# Fitting an antibody to a Rothia RelE/ParE toxin

We begin with an antibody Fv that rests loops from both its chains against our target, a RelE/ParE family toxin from a type II toxin-antitoxin system in Rothia.

The target: MLIEYLNEELRLLAEDSSYKPKRFHPNLVRAYRKKLDIIITAPNEQSLRSFKSLRLEKLQGDRDGQYSIRLDSQFRLILRFKRVEPHKVAVLIEIVDYH

The starting design: VH: QVQLVQSGAEVKKPGASVKVSCKASGYTFTDYPMHWVRQAPGQRLEWMGDIYPGEGLTGYNQKFKGRVTITRDTSASTAYMELSSLRSEDTAVYYCARMPFASLDSWGQGTLVTVSS VL: DIVMTQSPLSLPVTPGEPASISCRSRQSSDGVIVANIAAWYLQKPGQSPQLLIYKVSNRESGVPDRFSGSGSGTDFTLKISRVEAEDVGVYYCFQIQGYIGTFGGGTKLEIK

Here is the predicted structure of the unmutated complex.
Amino acid sequence: MLIEYLNEELRLLAEDSSYKPKRFHPNLVRAYRKKLDIIITAPNEQSLRSFKSLRLEKLQGDRDGQYSIRLDSQFRLILRFKRVEPHKVAVLIEIVDYH
Amino acid sequence: QVQLVQSGAEVKKPGASVKVSCKASGYTFTDYPMHWVRQAPGQRLEWMGDIYPGEGLTGYNQKFKGRVTITRDTSASTAYMELSSLRSEDTAVYYCARMPFASLDSWGQGTLVTVSS
Amino acid sequence: DIVMTQSPLSLPVTPGEPASISCRSRQSSDGVIVANIAAWYLQKPGQSPQLLIYKVSNRESGVPDRFSGSGSGTDFTLKISRVEAEDVGVYYCFQIQGYIGTFGGGTKLEIK
Repeated sequence: MLIEYLNEELRLLAEDSSYKPKRFHPNLVRAYRKKLDIIITAPNEQSLRSFKSLRLEKLQGDRDGQYSIRLDSQFRLILRFKRVEPHKVAVLIEIVDYH
Repeated sequence: QVQLVQSGAEVKKPGASVKVSCKASGYTFTDYPMHWVRQAPGQRLEWMGDIYPGEGLTGYNQKFKGRVTITRDTSASTAYMELSSLRSEDTAVYYCARMPFASLDSWGQGTLVTVSS
Repeated sequence: DIVMTQSPLSLPVTPGEPASISCRSRQSSDGVIVANIAAWYLQKPGQSPQLLIYKVSNRESGVPDRFSGSGSGTDFTLKISRVEAEDVGVYYCFQIQGYIGTFGGGTKLEIK
């Protein structure tokens, strides 16, 4: 899928190897980049369900219409999906702490 | 270090099939997609398709429509590309390459496949 | 499908002079392309391609700092600030968009 970033830090984590985040451990950054590669190579959101490690989950309440994928035991990536014909787009929203 | 070691050169007749192997080492094979790229003599690089080795998900260039099959053996850390119904224009060097960060950072040595009568 | 147009096709350069290679992405059917993930490769004579630049502007480990990438949207540029003899080969731009990979047509850099 194509990628759209709603958060500049998400773009820097993905696209700038010199960016050094203060609030994320290097292990989380590696997990984010690996899972982003899965999203990039996936044709649509349904194919992401084949990746059990993502734990793709549809959210409710204040995040209705949004999804989460697991980055590690503590953090999740929040995203949504849209179509810009003929392409599917994953819109990356933020990394959140998920106890 | 990351290494991708491909099977040796092959000579095939038109209408045959070829299966090229790519053995990966120096990283966790299931962590990144493996891509196949070919180059006919004097021609540009041409993307053929990919596989995510853990889940077995594949994507293909529609130019090859049903002639290319990409597989893997996770226990052997090896990816395979099979091209069927070979034609003389399929004469090319075939490469495997792994893709972290939407870029092909490590390439195999290439496998020459010659299709001639 | 996505088309990658690369220019020039041939680039003769005097050693020590700068070089610039352009790559433009365009979807062939509807003309709508969104891409900030362009990569640049060098294929030296008789060798496998090697990654130079990934995600537009990031140099791969071991690539000299005379190589730089820039661009956004559909237009991307590779620059070599001072060409050396070892830079001879064919340069390719590459994108993966959606799940489909596409290479540019290549630019042959030669020392004149």

Numbering runs sequentially along each chain. The heavy chain covers target Ile38 and Phe51, and its backbone hydrogen-bonds to target Asp37. The light chain reaches the target's N-terminus, Glu15 and Thr41. Every structure and binding verdict here is computed, not measured. Each mutant is built on, and compared with, the best design so far: the incumbent.

## 1. Heavy-chain Tyr52 to Phe

Heavy-chain Tyr52 lies against target Ile38 and Phe51. Given Phe here, the antibody is predicted to bind better, so we keep it.

The ring now meets target Thr41 and Phe51, and light-chain Asn36 gains a hydrogen bond to target Glu15. Shedding the hydroxyl probably suits this largely nonpolar patch.

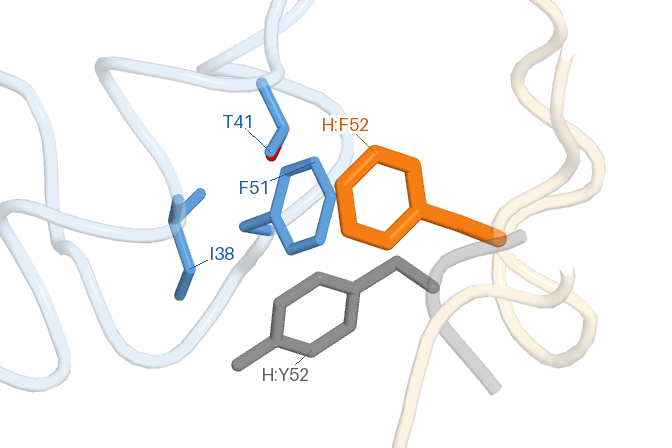
Heavy-chain Tyr52 (gray) to Phe (orange), with target Ile38, Thr41 and Phe51 in blue. Dashes in these pictures mark polar contacts in a single prediction; the description keeps to bonds found in a majority of the models.

## 2. Heavy-chain Met99 to Phe

Heavy-chain Met99 only grazes target Thr41. For the Phe mutant, predicted affinity rises, and it becomes the incumbent.

Phe brushes target Asp37 and Thr41, while light-chain Gln97 gains contact with target Leu2. A rigid ring may fill the space better, though such faint contacts explain little.

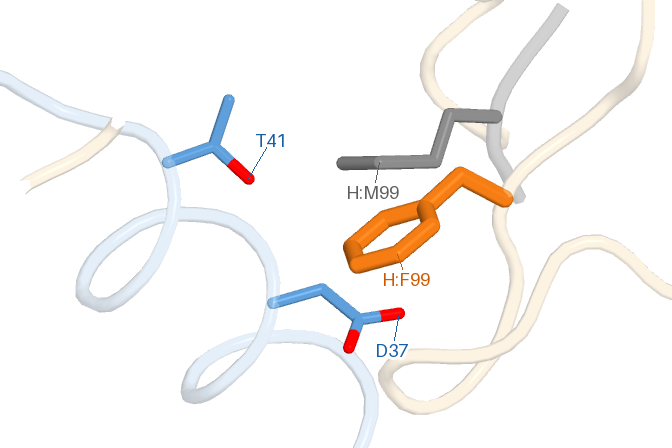
Heavy-chain Met99 to Phe, beside target Asp37 and Thr41.

## 3. Heavy-chain Phe99 to Met, light-chain Val32 to Ile

Heavy-chain Phe99 skims target Asp37 and Thr41, and light-chain Val32 rests on target Val84 and Val89. Under these two mutations, the modelled interface becomes weaker.

Met settles against target Thr41, but Ile finds no lasting partner. Losing either the ring or the valine contacts could be responsible.

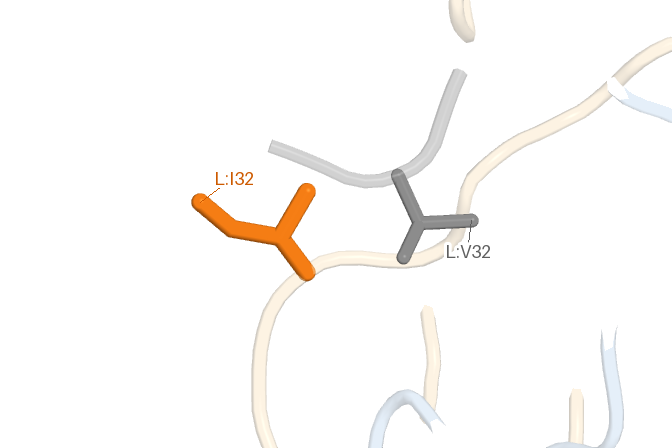
Light-chain Val32 to Ile, with the old binder overlaid on the new pose and no target residue near enough to draw.

## 4. Heavy-chain Phe52 to Val

In the incumbent, heavy-chain Phe52 spans target Ile38, Thr41 and Phe51. Mutation to Val is expected to disfavor complex formation.

Val keeps the latter two but misses Ile38. Alongside the Tyr result, this suggests the position needs reach as well as a nonpolar tip.

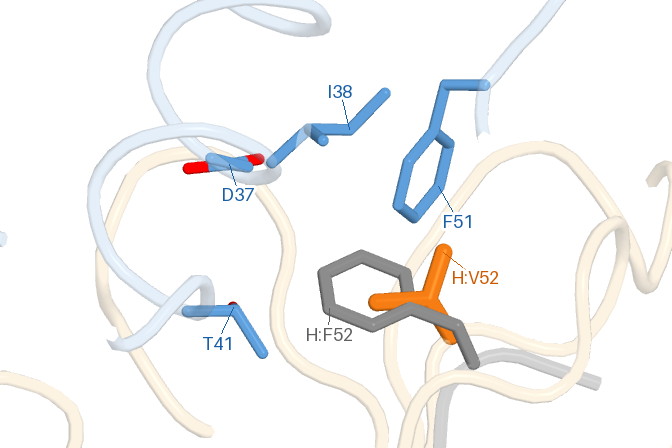
Heavy-chain Phe52 to Val, among target Asp37, Ile38, Thr41 and Phe51.

## 5. Light-chain Ala35 to Gly

Light-chain Ala35 lightly touches target Ile3, Tyr5 and Glu15. Given Gly instead, the antibody is predicted to bind worse.

Gly makes no consistent target contact. Removing the methyl group may leave a small gap or loosen the loop.

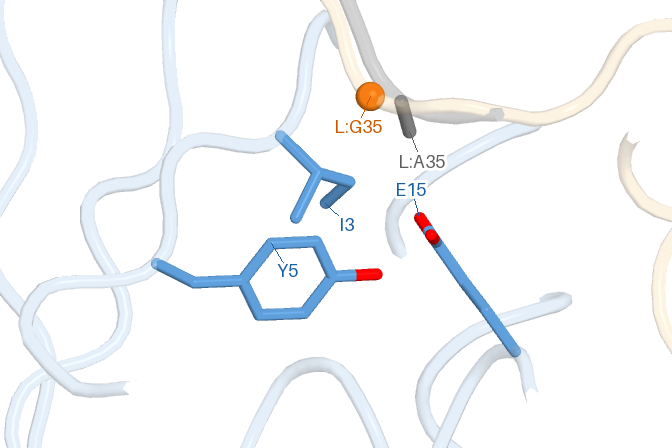
Light-chain Ala35 to Gly, with target Ile3, Tyr5 and Glu15.

## 6. Heavy-chain Asp50 to Glu, light-chain Ile37 to Glu

Heavy-chain Asp50 just reaches target Thr41, while light-chain Ile37 leans on target Ile40. For this double mutant, predicted affinity falls sharply.

The antibody shifts, and light-chain Asn36 loses its hydrogen bonds to target Glu15. Light-chain Glu37 still meets Ile40 but brings negative charge close to Glu15. Repulsion is plausible, although we cannot separate the two mutations.

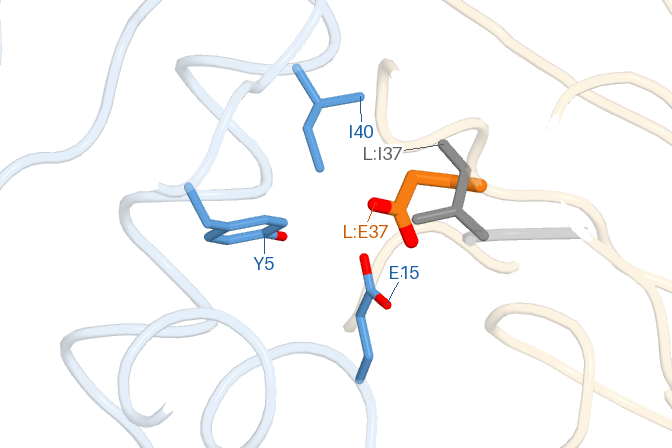
Light-chain Ile37 to Glu, with target Tyr5, Glu15 and Ile40.

## 7. Light-chain Ser29 to Lys

Light-chain Ser29 makes glancing contact with target Val84. With Lys here, the interface is expected to weaken.

The longer side chain holds nothing steadily, and other contacts are unchanged, so the cause is unclear.

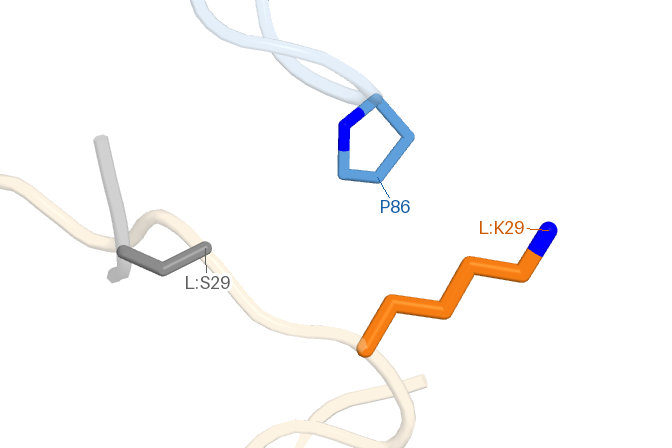
Light-chain Ser29 to Lys near target Pro86, with the old binder overlaid on the new pose.

## 8. Light-chain Asn36 to His

Light-chain Asn36 hydrogen-bonds to target Glu15 through both backbone and side chain. Mutation to His is predicted to work against complex formation.

Those bonds vanish, leaving faint contact with target Arg11 and Glu15. The ring may be too bulky for this spot.

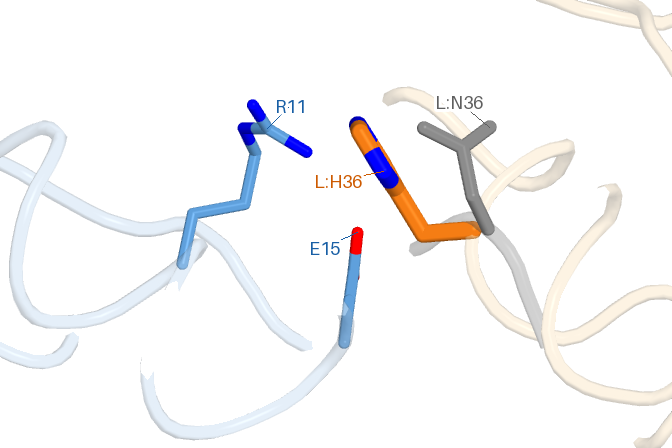
Light-chain Asn36 to His, beside target Arg11 and Glu15.

## 9. Light-chain Asn36 to Lys

We return to light-chain Asn36 and its bonds to target Glu15. If the antibody receives Lys, it is expected to bind worse.

Lys keeps the backbone bond and lies along Glu15, but the side-chain bond is gone and its positive charge approaches target Arg11. That neighbor may offset any attraction to the glutamate.

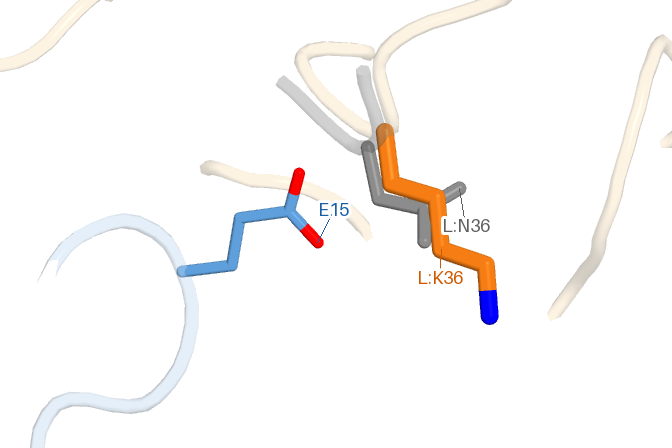
Light-chain Asn36 to Lys, beside target Glu15.

## 10. Heavy-chain Phe99 to Tyr

Heavy-chain Phe99 sits just within reach of target Asp37 and Thr41. For the Tyr mutant, computed affinity drops below the incumbent's.

Tyr makes the same light contacts, so they offer no explanation. Perhaps its hydroxyl gives up water without finding a partner.

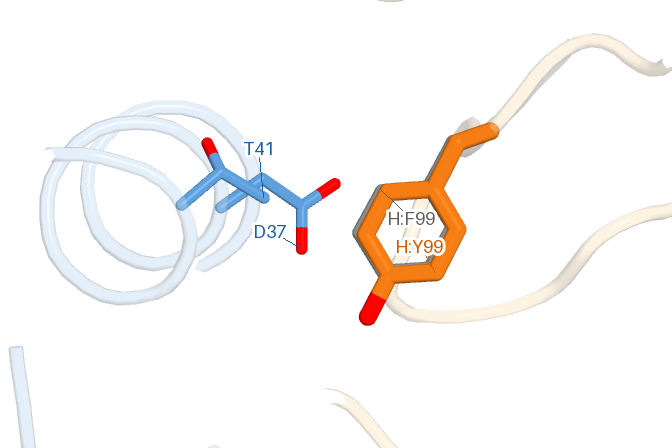
Heavy-chain Phe99 to Tyr, with target Asp37 and Thr41.

## 11. Heavy-chain Leu57 to Ile

Heavy-chain Leu57 nestles against target Ser47 and Phe51. Under mutation to Ile, the predicted interface weakens.

Ile keeps Phe51 but trades Ser47 for target Ser50. These side chains are isomers, so the placement of the branch probably matters.

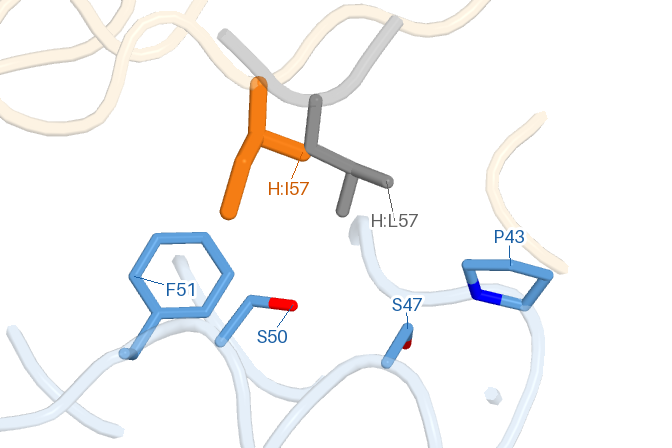
Heavy-chain Leu57 to Ile, with target Pro43, Ser47, Ser50 and Phe51.

## 12. Heavy-chain Pro100 to Glu, light-chain Val32 to Ile

Heavy-chain Pro100 grazes target Asp37, and light-chain Val32 sits against target Val84 and Val89. Together, these mutations are expected to favor complex formation, and both join the incumbent.

Ile now contacts target Leu2, Val84 and His87. Glu only brushes Asp37, but heavy-chain Phe99 presses more closely on that residue. The same Ile found no partner in mutant 3, so its fit seems to depend on context, and neither mutation earns the credit alone.

Heavy-chain Phe101 also loses contact with target Lys34, as in several rejected mutants, making that loss a poor explanation for their outcomes.

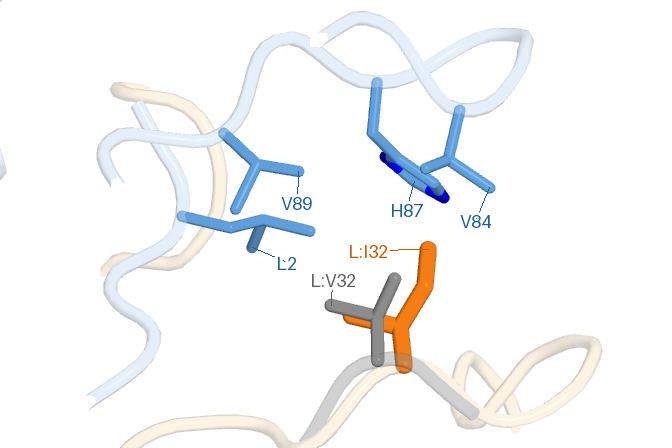
Light-chain Val32 to Ile, among target Leu2, Val84, His87 and Val89.

## 13. Heavy-chain Asp50 to Val

Heavy-chain Asp50 still has only marginal contact with target Thr41. Given Val here, the antibody is predicted to bind far worse.

Val has no stable target contact, the antibody shifts, and light-chain Ile32 leaves target Val84 and His87. Both mutants that replace this Asp change the pose, suggesting that it helps organize the binding loops.

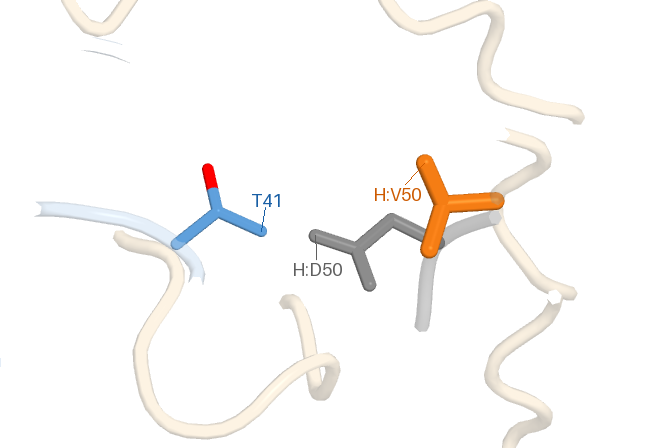
Heavy-chain Asp50 to Val, near target Thr41.

## 14. Light-chain Asn58 to Gln

Light-chain Asn58 hydrogen-bonds to the backbones of target Glu15 and Ser17, and to the Ser17 side chain. For the Gln mutant, predicted affinity falls.

Of these, the Ser17 backbone bond is lost, as is a backbone bond elsewhere between light-chain Tyr99 and target Ile40. The extra methylene probably puts the amide out of register.

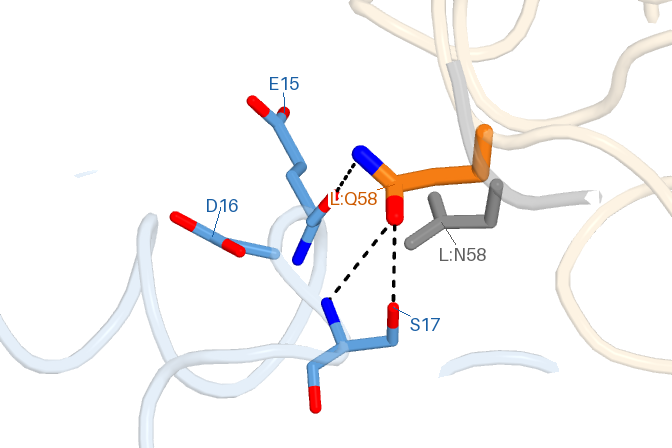
Light-chain Asn58 to Gln, with target Glu15, Asp16 and Ser17.

## 15. Light-chain Asn36 to Ser

In this incumbent, light-chain Asn36 holds target Glu15 using only its own backbone. With Ser, the modelled interface is about as strong, so Asn stays.

Ser preserves that bond. Nearby, light-chain Ala35 gains a backbone bond with target Ile3, while light-chain Ile32 loses target His87. A small, neutral side chain seems to fit where His and Lys, on the earlier incumbent, do not.

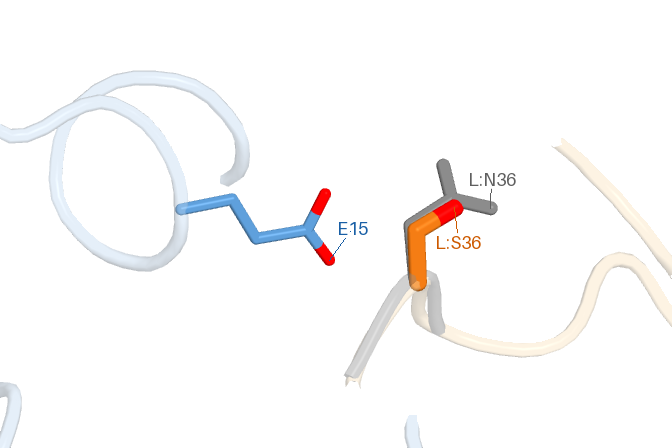
Light-chain Asn36 to Ser, beside target Glu15.

## What this target wants

The best design is mutant 12, predicted to bind far better than the start. It carries heavy-chain Tyr52 to Phe, Met99 to Phe and Pro100 to Glu, plus light-chain Val32 to Ile.

Its sequence: VH: QVQLVQSGAEVKKPGASVKVSCKASGYTFTDYPMHWVRQAPGQRLEWMGDIFPGEGLTGYNQKFKGRVTITRDTSASTAYMELSSLRSEDTAVYYCARFEFASLDSWGQGTLVTVSS VL: DIVMTQSPLSLPVTPGEPASISCRSRQSSDGIIVANIAAWYLQKPGQSPQLLIYKVSNRESGVPDRFSGSGSGTDFTLKISRVEAEDVGVYYCFQIQGYIGTFGGGTKLEIK

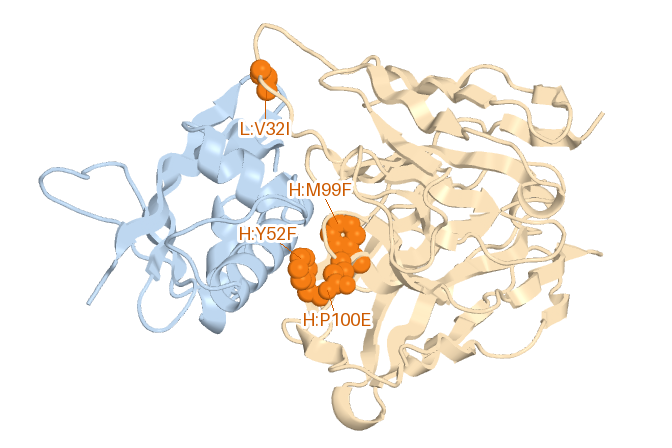
The final complex, with the target pale blue, the antibody pale orange and the mutated side chains as orange spheres.

On the heavy chain, the predictions favor closely fitted nonpolar side chains: Phe52 and Leu57 around target Phe51, and Phe99 against target Asp37 and Thr41. Heavy-chain Phe101 and Ala102 supply backbone bonds to Asp37, and heavy-chain Asp50 appears worth keeping despite its scant contact.

On the light chain, they favor short polar residues around target Glu15 and Ser17, with Asn at 58 and Asn or Ser at 36. They also favor light-chain Ala35, and Ile32 against target Leu2, Val84 and His87 when paired with heavy-chain Glu100.

They discourage Tyr at heavy-chain 52 or 99, smaller replacements for those rings, and added bulk or charge near target Glu15, where either sign can meet a like charge because target Arg11 is so close.